# Side-chain swaps in a nanobody against a bacterial acetyltransferase

A lysine projecting from a helix is the landmark of this site on the acetyltransferase from *Liquorilactobacillus satsumensis*. A glycine-rich loop leads into that helix, and a strand of valines and alanines lies nearby.

Target sequence: MTTQDYQQAYALWESVPGMHLSSLDNSFAGIARVIAANPTLCLVAVAQGEVVATALGATDGRKGYLYHVAVAKKQRGQGLAKTLVHTITARLKHRKINKLGLFVVADNQAGQEFWVHQGFKERADIKYLDLDL

Starting binder, a 118-residue nanobody (VHH): QVQLQESGGGLVQAGGSLRLSCAASGYTYGIERMGWYRQAPGKEREFVAAILWDGSTNYADSVKGRFTISRDNAKNTVYLQMNSLKPEDTAVYYCAALNVRYAYFDYWGQGTQVTVSS

Co-folded model of the target and the binder:
């Protein structure tokens, strides 16, 4: 993914139910920082000049993270998300990152089932806390 | 660059079978997903089937149970076995590849015609 993909990627994110775009900086500048900080980990799939899927991988050197995994409605159920996430996982492993985490909204049952089928496990032994800076 | 070449199309009677082949050449390193799409005259291109790096598969509902996608990794070739063919399966069939090295989904073959007569 490059910053040239931003407008189409953002339009895709707005189209996906449960994509919480207001909790973090999803502006052009914000996404540009994520891409620059995470070389080779922010991916798009392009079909006929259109962005049809995204997956934003990130790492702090300790764990990997997934953000904005999205597939256009017409392209769902075709293995696109699984393929992009696999690529991110392989690149994180090459960097010696051995754990990948994500967040899924509590009322998104289909998303939760998808990630469990990909081998992700729910963590019931921790609480997530954040602070606005 | 990836180059894709389809073959195996033709004319077949309803209820018959065909096997399509798609051979990949060029920079095939990093192809993680290959698939089949089809386009009938005057209609939009639609998804048919895909096979992923781990051998898992996806099918459109309209072909599930009748079509089988498979891969020969040694030949960089993907096959579509089409059984119980219907006149509604008449289309140009395109092979497509997602090469994650280039983060790209727009590698398409030239297409092969499948015509199913009643």
């Amino acid at each position: 993914m490059t910053t040239q993909d931003y407008q189409q990627a953002y339009a895709l994110w707005e189209s996906v139910p449960g994509m919480h775009l207001s909790s973090l900086d999803n502006s052009f500048a914000g996404i540009a920082r994520v891409i620059a900080a995470n070389p080779t980990l922010c991916l798009v799939a392009v079909a006929q000049g259109e962005v049809v899927a995204t997956a934003l991988g990130a790492t702090d050197g300790r764990k990997g993270y997934l953000y904005h995994v999205a597939v256009a409605k017409k392209q769902r159920g075709q293995g696109l998300a699984k393929t992009l996430v696999h690529t991110i996982t392989a690149r994180l492993k090459h960097r010696k990152i051995n754990k990948l985490g994500l967040f899924v909204v509590a009322d998104n049952q289909a998303g939760q089932e998808f990630w469990v089928h990909q081998g992700f496990k729910e963590r019931a032994d921790i609480k997530y806390l954040d602070l606005d800076l | 660059q990836v180059q894709l070449q389809e073959s195996g199309g033709g004319l077949v009677q309803a209820g018959g079978s065909l096997r399509l082949s798609c051979a990949a050449s060029g920079y095939t390193y990093g192809i993680e997903r290959m698939g089949w799409y089809r386009q009938a005259p005057g209609k939009e291109r639609e998804f048919v089937a895909a096979i992923l790096w781990d051998g898992s598969t996806n099918y459109a509902d309209s072909v599930k149970g009748r079509f089988t996608i498979s891969r020969d990794n040694a030949k960089n070739t993907v096959y579509l076995q089409m059984n119980s063919l219907k006149p509604e399966d008449t289309a140009v069939y395109y092979c497509a590849a997602l090469n994650v090295r280039y983060a790209y989904f727009d590698y398409w073959g030239q297409g092969t015609q499948v015509t199913v007569s009643s």

All structures and outcomes here were computed, with a prediction rather than an assay deciding each verdict. Numbering is sequential along each chain and follows no antibody scheme.

In the starting model, the binder's CDR2 met that lysine, K82, and the target loop G77–G79. CDR1 lay against the helix, CDR3 spanned helix and strand, and framework residues reached target Q48, K74 and Q78. Each round edited the best design so far, called the parent sequence, and was compared with it.

## Round 1: R33D

The CDR1 swap R33D gave a predicted loss and was dropped. Arginine had hydrogen-bonded to the backbone of target Q78 and rested against L80, whereas aspartate contacted only T83, forming a hydrogen bond there. Binder N58 also lost its bond to the target G77 backbone. The short acid probably could not replace arginine's reach to the loop.

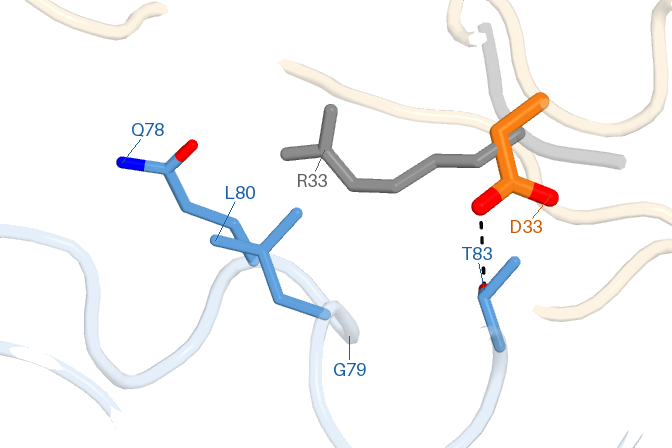
R33D beside target Q78, L80 and T83, with the old side chain gray, the new one orange and target residues blue. The close-ups each come from a single predicted structure, whose polar contacts are dashed; only those that persist from model to model count as bonds in the text.

## Round 2: D54S

With D54S in CDR2, the design ranked far worse. Aspartate had formed a salt bridge with target K82, and the serine variant could not be placed reliably on the target. Serine is polar but uncharged, which suggests that pairing with the lysine's charge helped anchor the binder.

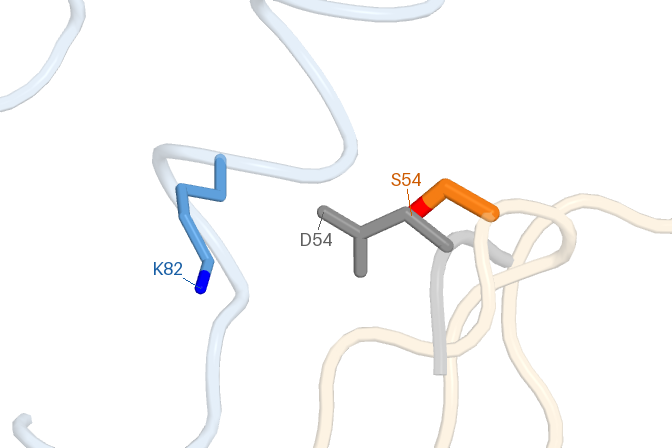
D54S next to target K82.

## Round 3: F105L

F105L, in CDR3, left the ranking about level, so the parent sequence stood. The phenyl ring had covered a hydrophobic patch of target V46, A47 and L80, while leucine found no consistent partner. That packing looked well matched but was apparently dispensable.

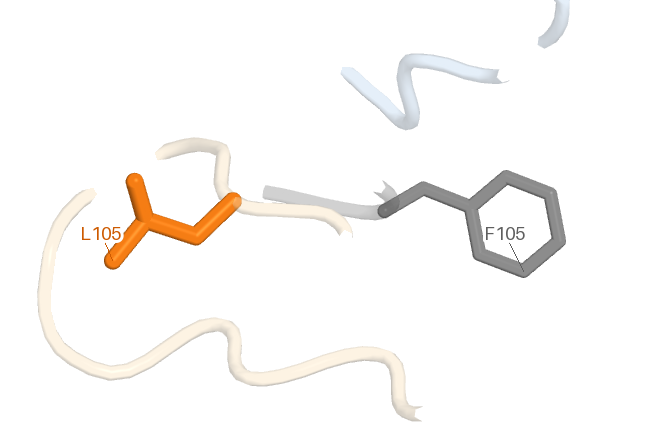
F105L, with the old binder overlaid on the new pose and no target residue near enough to draw.

## Round 4: V100A and D106G

Together, the CDR3 swaps V100A and D106G made little predicted difference. Alanine preserved valine's contact with target T87 and its main-chain hydrogen bond to R91, which needs no particular side chain. Glycine gave up aspartate's bond to the target Q48 backbone and only grazed V46. Neither swap was kept.

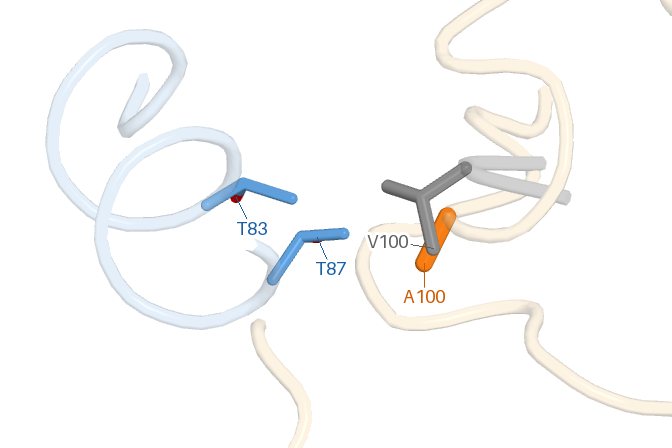
V100A near target T83 and T87.

## Round 5: E32T and L52I

Combining E32T in CDR1 with L52I in CDR2 produced a large predicted loss. Glutamate had lain against target T83 and H86, and leucine against G79 and K82, but the variant had no dependable binding geometry. Both new residues branch close to the backbone and may have fitted poorly, though their effects could not be separated.

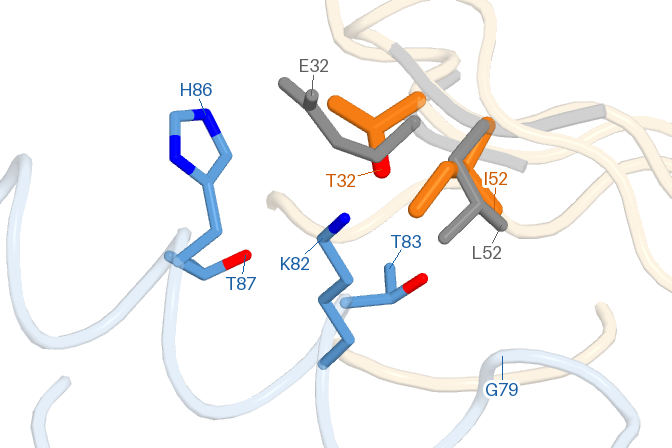
L52I and E32T with target G79, K82, T83, H86 and T87.

## Round 6: D54G and Y104R

D54G in CDR2 plus Y104R in CDR3 was expected to reduce affinity sharply. In the parent sequence, these positions supplied the salt bridge to target K82 and a contact with V46. The variant's placement was too uncertain to interpret. Round 2 made the missing aspartate the likelier cause.

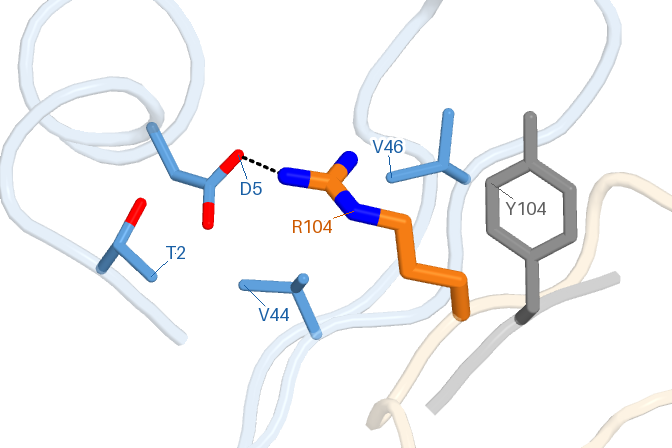
Y104R among target T2, D5, V44 and V46.

## Round 7: L98F

The ranking held steady with L98F in CDR3, and leucine stayed. Leucine had touched target T83, and the larger ring reached A45 and L84 as well. There was evidently room for an aromatic residue, but the wider contact brought no predicted benefit.

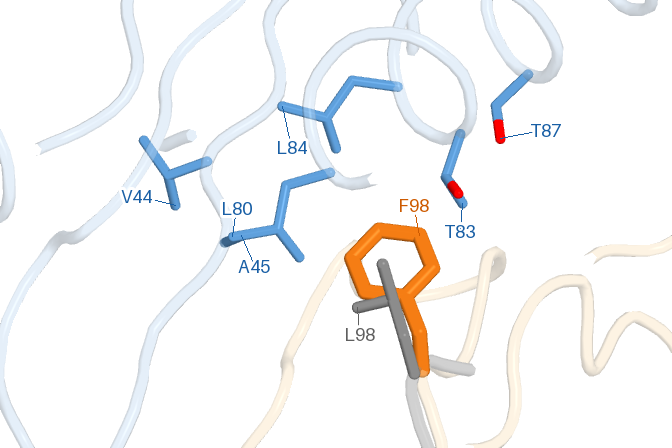
L98F amid target residues including A45, T83 and L84.

## Round 8: N58Y

The CDR2 swap N58Y gave a predicted gain and entered the parent sequence. Asparagine had contacted target G77 and Q78, with a hydrogen bond to the G77 backbone. Tyrosine lost that bond but spread across G77, Q78 and G79. Glycines leave the backbone exposed, so a flat ring may suit this loop. The gain came even though binder Y37 lost its hydrogen bond to target Q78.

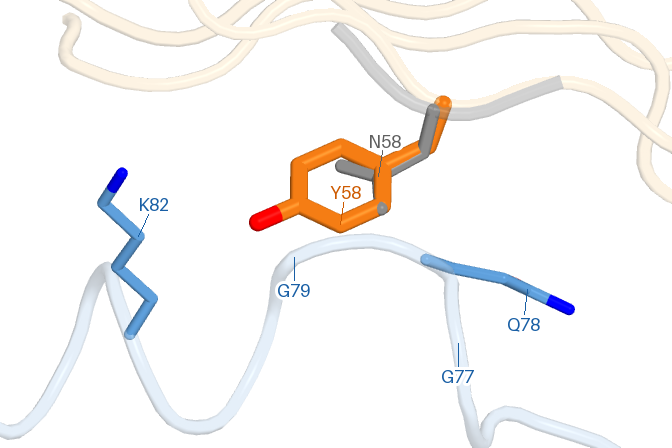
N58Y beside target G77, Q78, G79 and K82.

## Round 9: D54G and Y58Q

A design carrying D54G and Y58Q, both in CDR2, ranked far worse than the new parent sequence. Glycine lost the salt bridge to target K82, and glutamine touched only Q78 of the loop. Binder L52 also slipped off target G79, and binder V100 lost its main-chain bond to target R91. Hydrogen bonds regained by binder Y37 and D106 did not compensate.

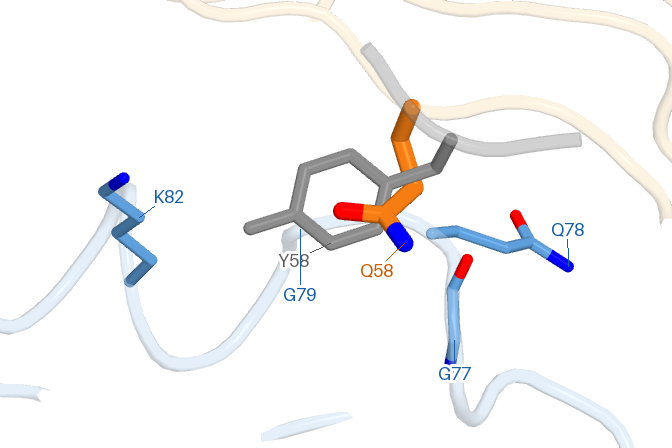
Y58Q with target G77, Q78, G79 and K82.

## Round 10: W53G and Y104R

Pairing W53G in CDR2 with Y104R in CDR3 was predicted to be roughly neutral, and neither was adopted. Tryptophan had leaned on target K82 and H86, while glycine made no lasting contact. At binder position 104, contact shifted from target V44 to V46. Tolerance of arginine here pointed further toward D54G as the problem in round 6.

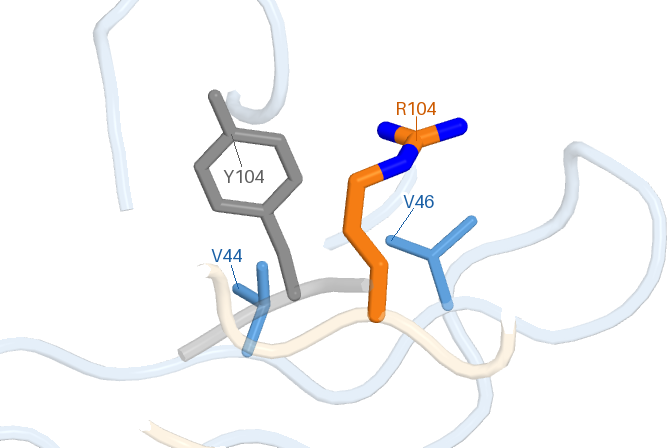
Y104R near target V44 and V46.

## Round 11: Y58M

Y58M in CDR2 was expected to reduce affinity. Methionine touched the same target residues as tyrosine, G77 through G79, and binder Y37 and F105 gained hydrogen bonds to target Q78 and V46, respectively. The contacts alone do not explain the loss, although a flexible chain may cover the loop less well than a rigid ring.

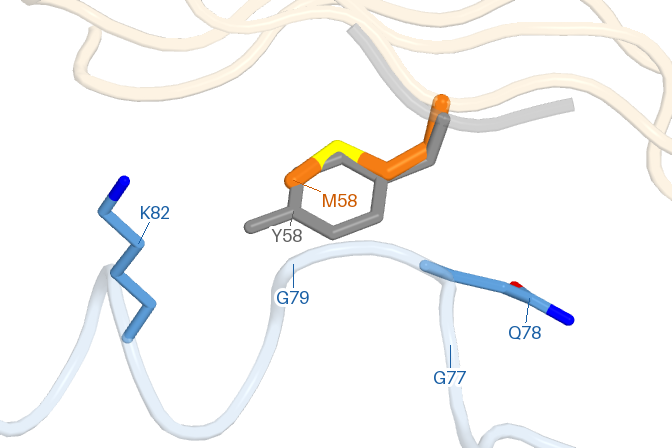
Y58M alongside target G77, Q78, G79 and K82.

## Round 12: R33Q and L52A

A predicted loss followed R33Q in CDR1 with L52A in CDR2. Glutamine kept the bond to the target Q78 backbone and added one to T83, but lacked arginine's contact with L80. Alanine withdrew from target G79 and K82 and merely brushed T83. Both swaps removed packing, so either could have contributed.

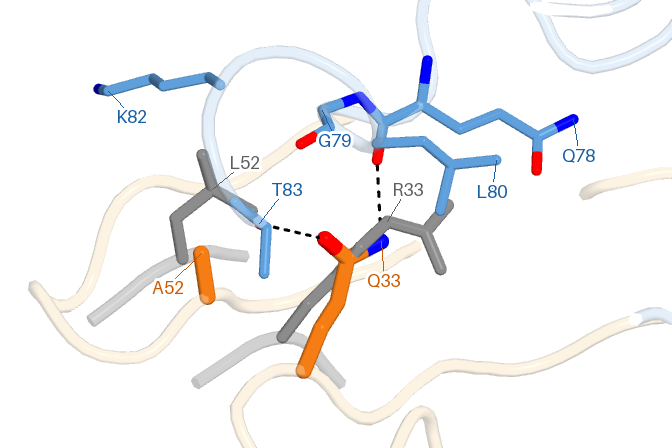
R33Q and L52A with target Q78, G79, L80, K82 and T83.

## Round 13: Y58Q

On its own, Y58Q in CDR2 ranked worse. Glutamine reached target G77 and Q78 but not G79, and renewed hydrogen bonds from binder Y37 and D106 again fell short. This fitted a preference for a ring at the loop. The loss was milder than in round 9, implying that D54G had added damage there.

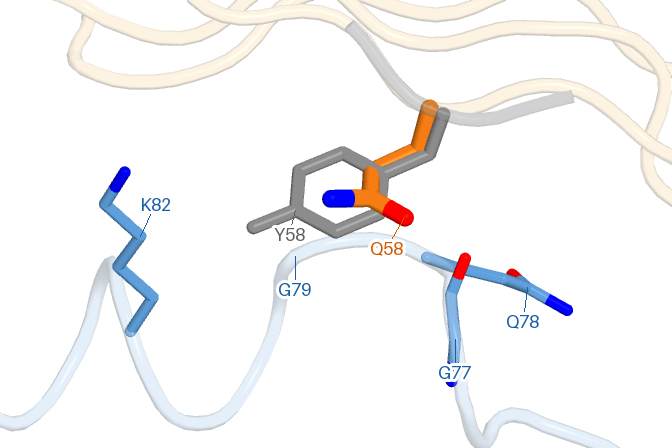
Y58Q shown against target G77, Q78, G79 and K82.

## Round 14: A103F

No clear predicted change came from A103F in CDR3, so it was set aside. Alanine had skimmed target L43 and V44, and phenylalanine settled against L43. That hydrophobic pairing was chemically reasonable but perhaps too peripheral to matter.

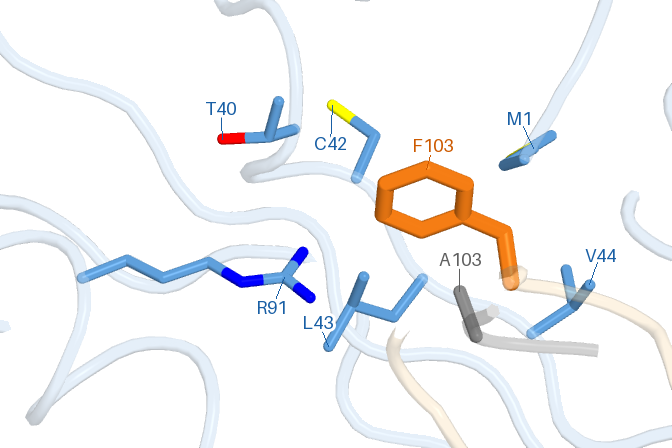
A103F among target residues including T40, L43 and V44.

## Round 15: S56T

S56T in CDR2 ranked about even with the parent sequence, which kept its serine. Both side chains hydrogen-bonded to target K82. The shared hydroxyl presumably did the same job, with the added methyl group making little difference.

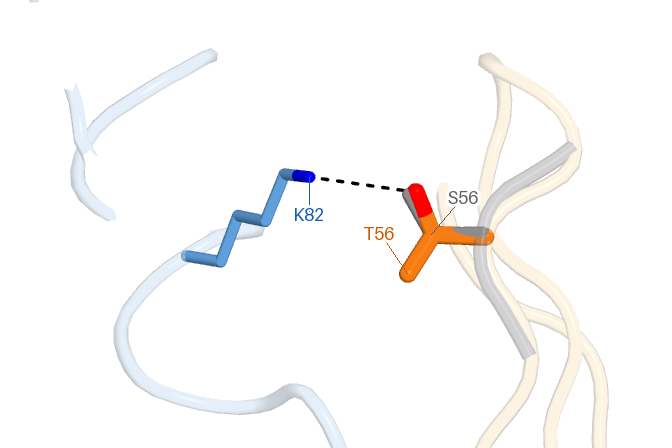
S56T next to target K82.

## Round 16: L52S

The CDR2 swap L52S brought a large predicted loss. Leucine had fitted against target G79 and K82, whereas serine made only glancing contact with G79 and T83. New hydrogen bonds from binder R33 and Y37 to target Q78 did not rescue it. Lysine has a long nonpolar stem beneath its charge, and leucine probably covered it in a way a small polar residue could not.

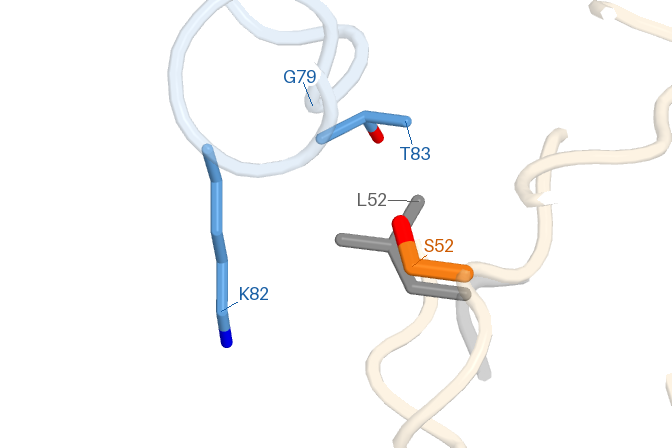
L52S near target G79, K82 and T83.

## Round 17: D54G and A103F

With D54G in CDR2 and A103F in CDR3, predicted affinity fell steeply. Phenylalanine contacted target T40 and L43, but glycine offered nothing in place of the salt bridge to K82. Since A103F alone had been neutral in the same parent sequence, the loss most plausibly belonged to D54G.

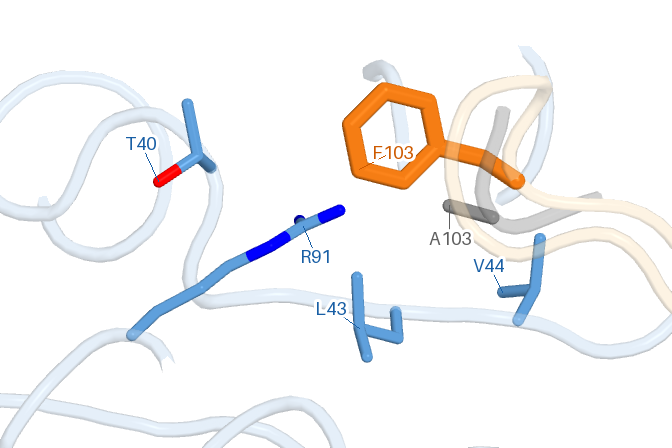
A103F with target T40, L43, V44 and R91.

## Round 18: E32Y and A103G

Combining E32Y in CDR1 with A103G in CDR3 produced a predicted gain, and both were kept. Glutamate had hydrogen-bonded to target H86 in the parent sequence, while tyrosine lay against H86 and T87. Glycine traded alanine's faint contacts with target L43 and V44 for one with M1, and binder R33 gained contact with target T83. Aromatic packing on the helix is a plausible explanation, but neither swap was tested alone.

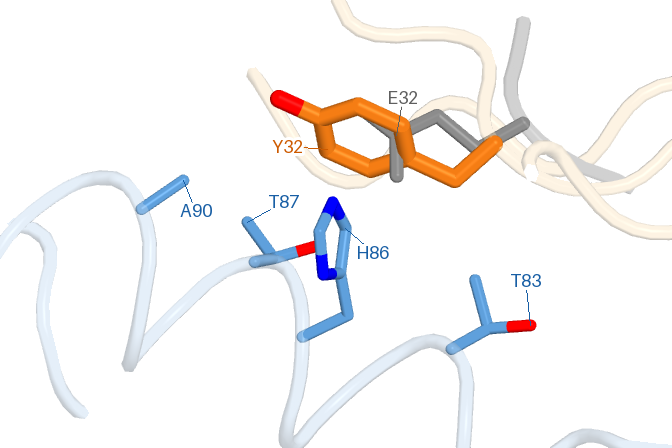
E32Y beside target T83, H86, T87 and A90.

## The design with E32Y, N58Y and A103G

The best design overall carried E32Y, N58Y and A103G. It ranked better than the start, and its interface was predicted with moderate confidence.

Final sequence: QVQLQESGGGLVQAGGSLRLSCAASGYTYGIYRMGWYRQAPGKEREFVAAILWDGSTYYADSVKGRFTISRDNAKNTVYLQMNSLKPEDTAVYYCAALNVRYGYFDYWGQGTQVTVSS

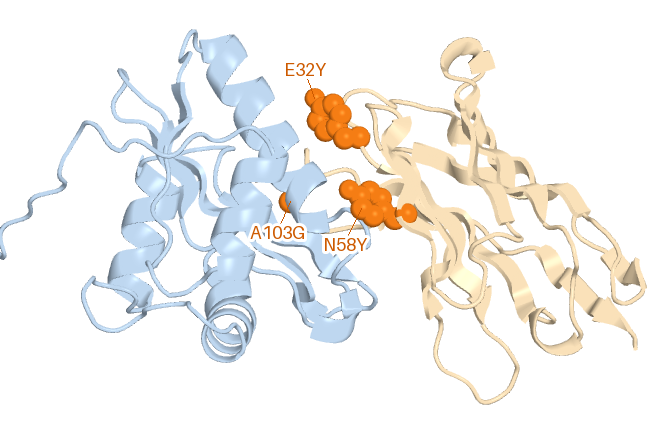
The whole final complex, with the target pale blue, the binder pale orange and side chains that differ from the start as orange spheres.

## What this target wants from a binder

The predictions favored a CDR2 fitted closely around target K82 and the preceding loop. Binder position 54 called for aspartate to pair with the lysine, since every design lacking it ranked far worse. Position 52 favored leucine's nonpolar bulk against target G79 and K82. At position 58, tyrosine across target G77–G79 outranked asparagine, glutamine and methionine.

In CDR1, the models preferred a long arginine at position 33, reaching the target Q78 backbone and L80. Tyrosine at 32 was favored in combination with glycine at 103. Binder position 56 accepted serine or threonine, and the swaps at 53 and across CDR3 were tolerated, some only tested in pairs.

On these predictions, avoid removing the charge at binder position 54, shrinking 52 or putting aspartate at 33. Extra bulk at 98 or 103 offered no predicted gain, and hydrogen bonds added elsewhere did not make up for losing the salt bridge or the packing beside it.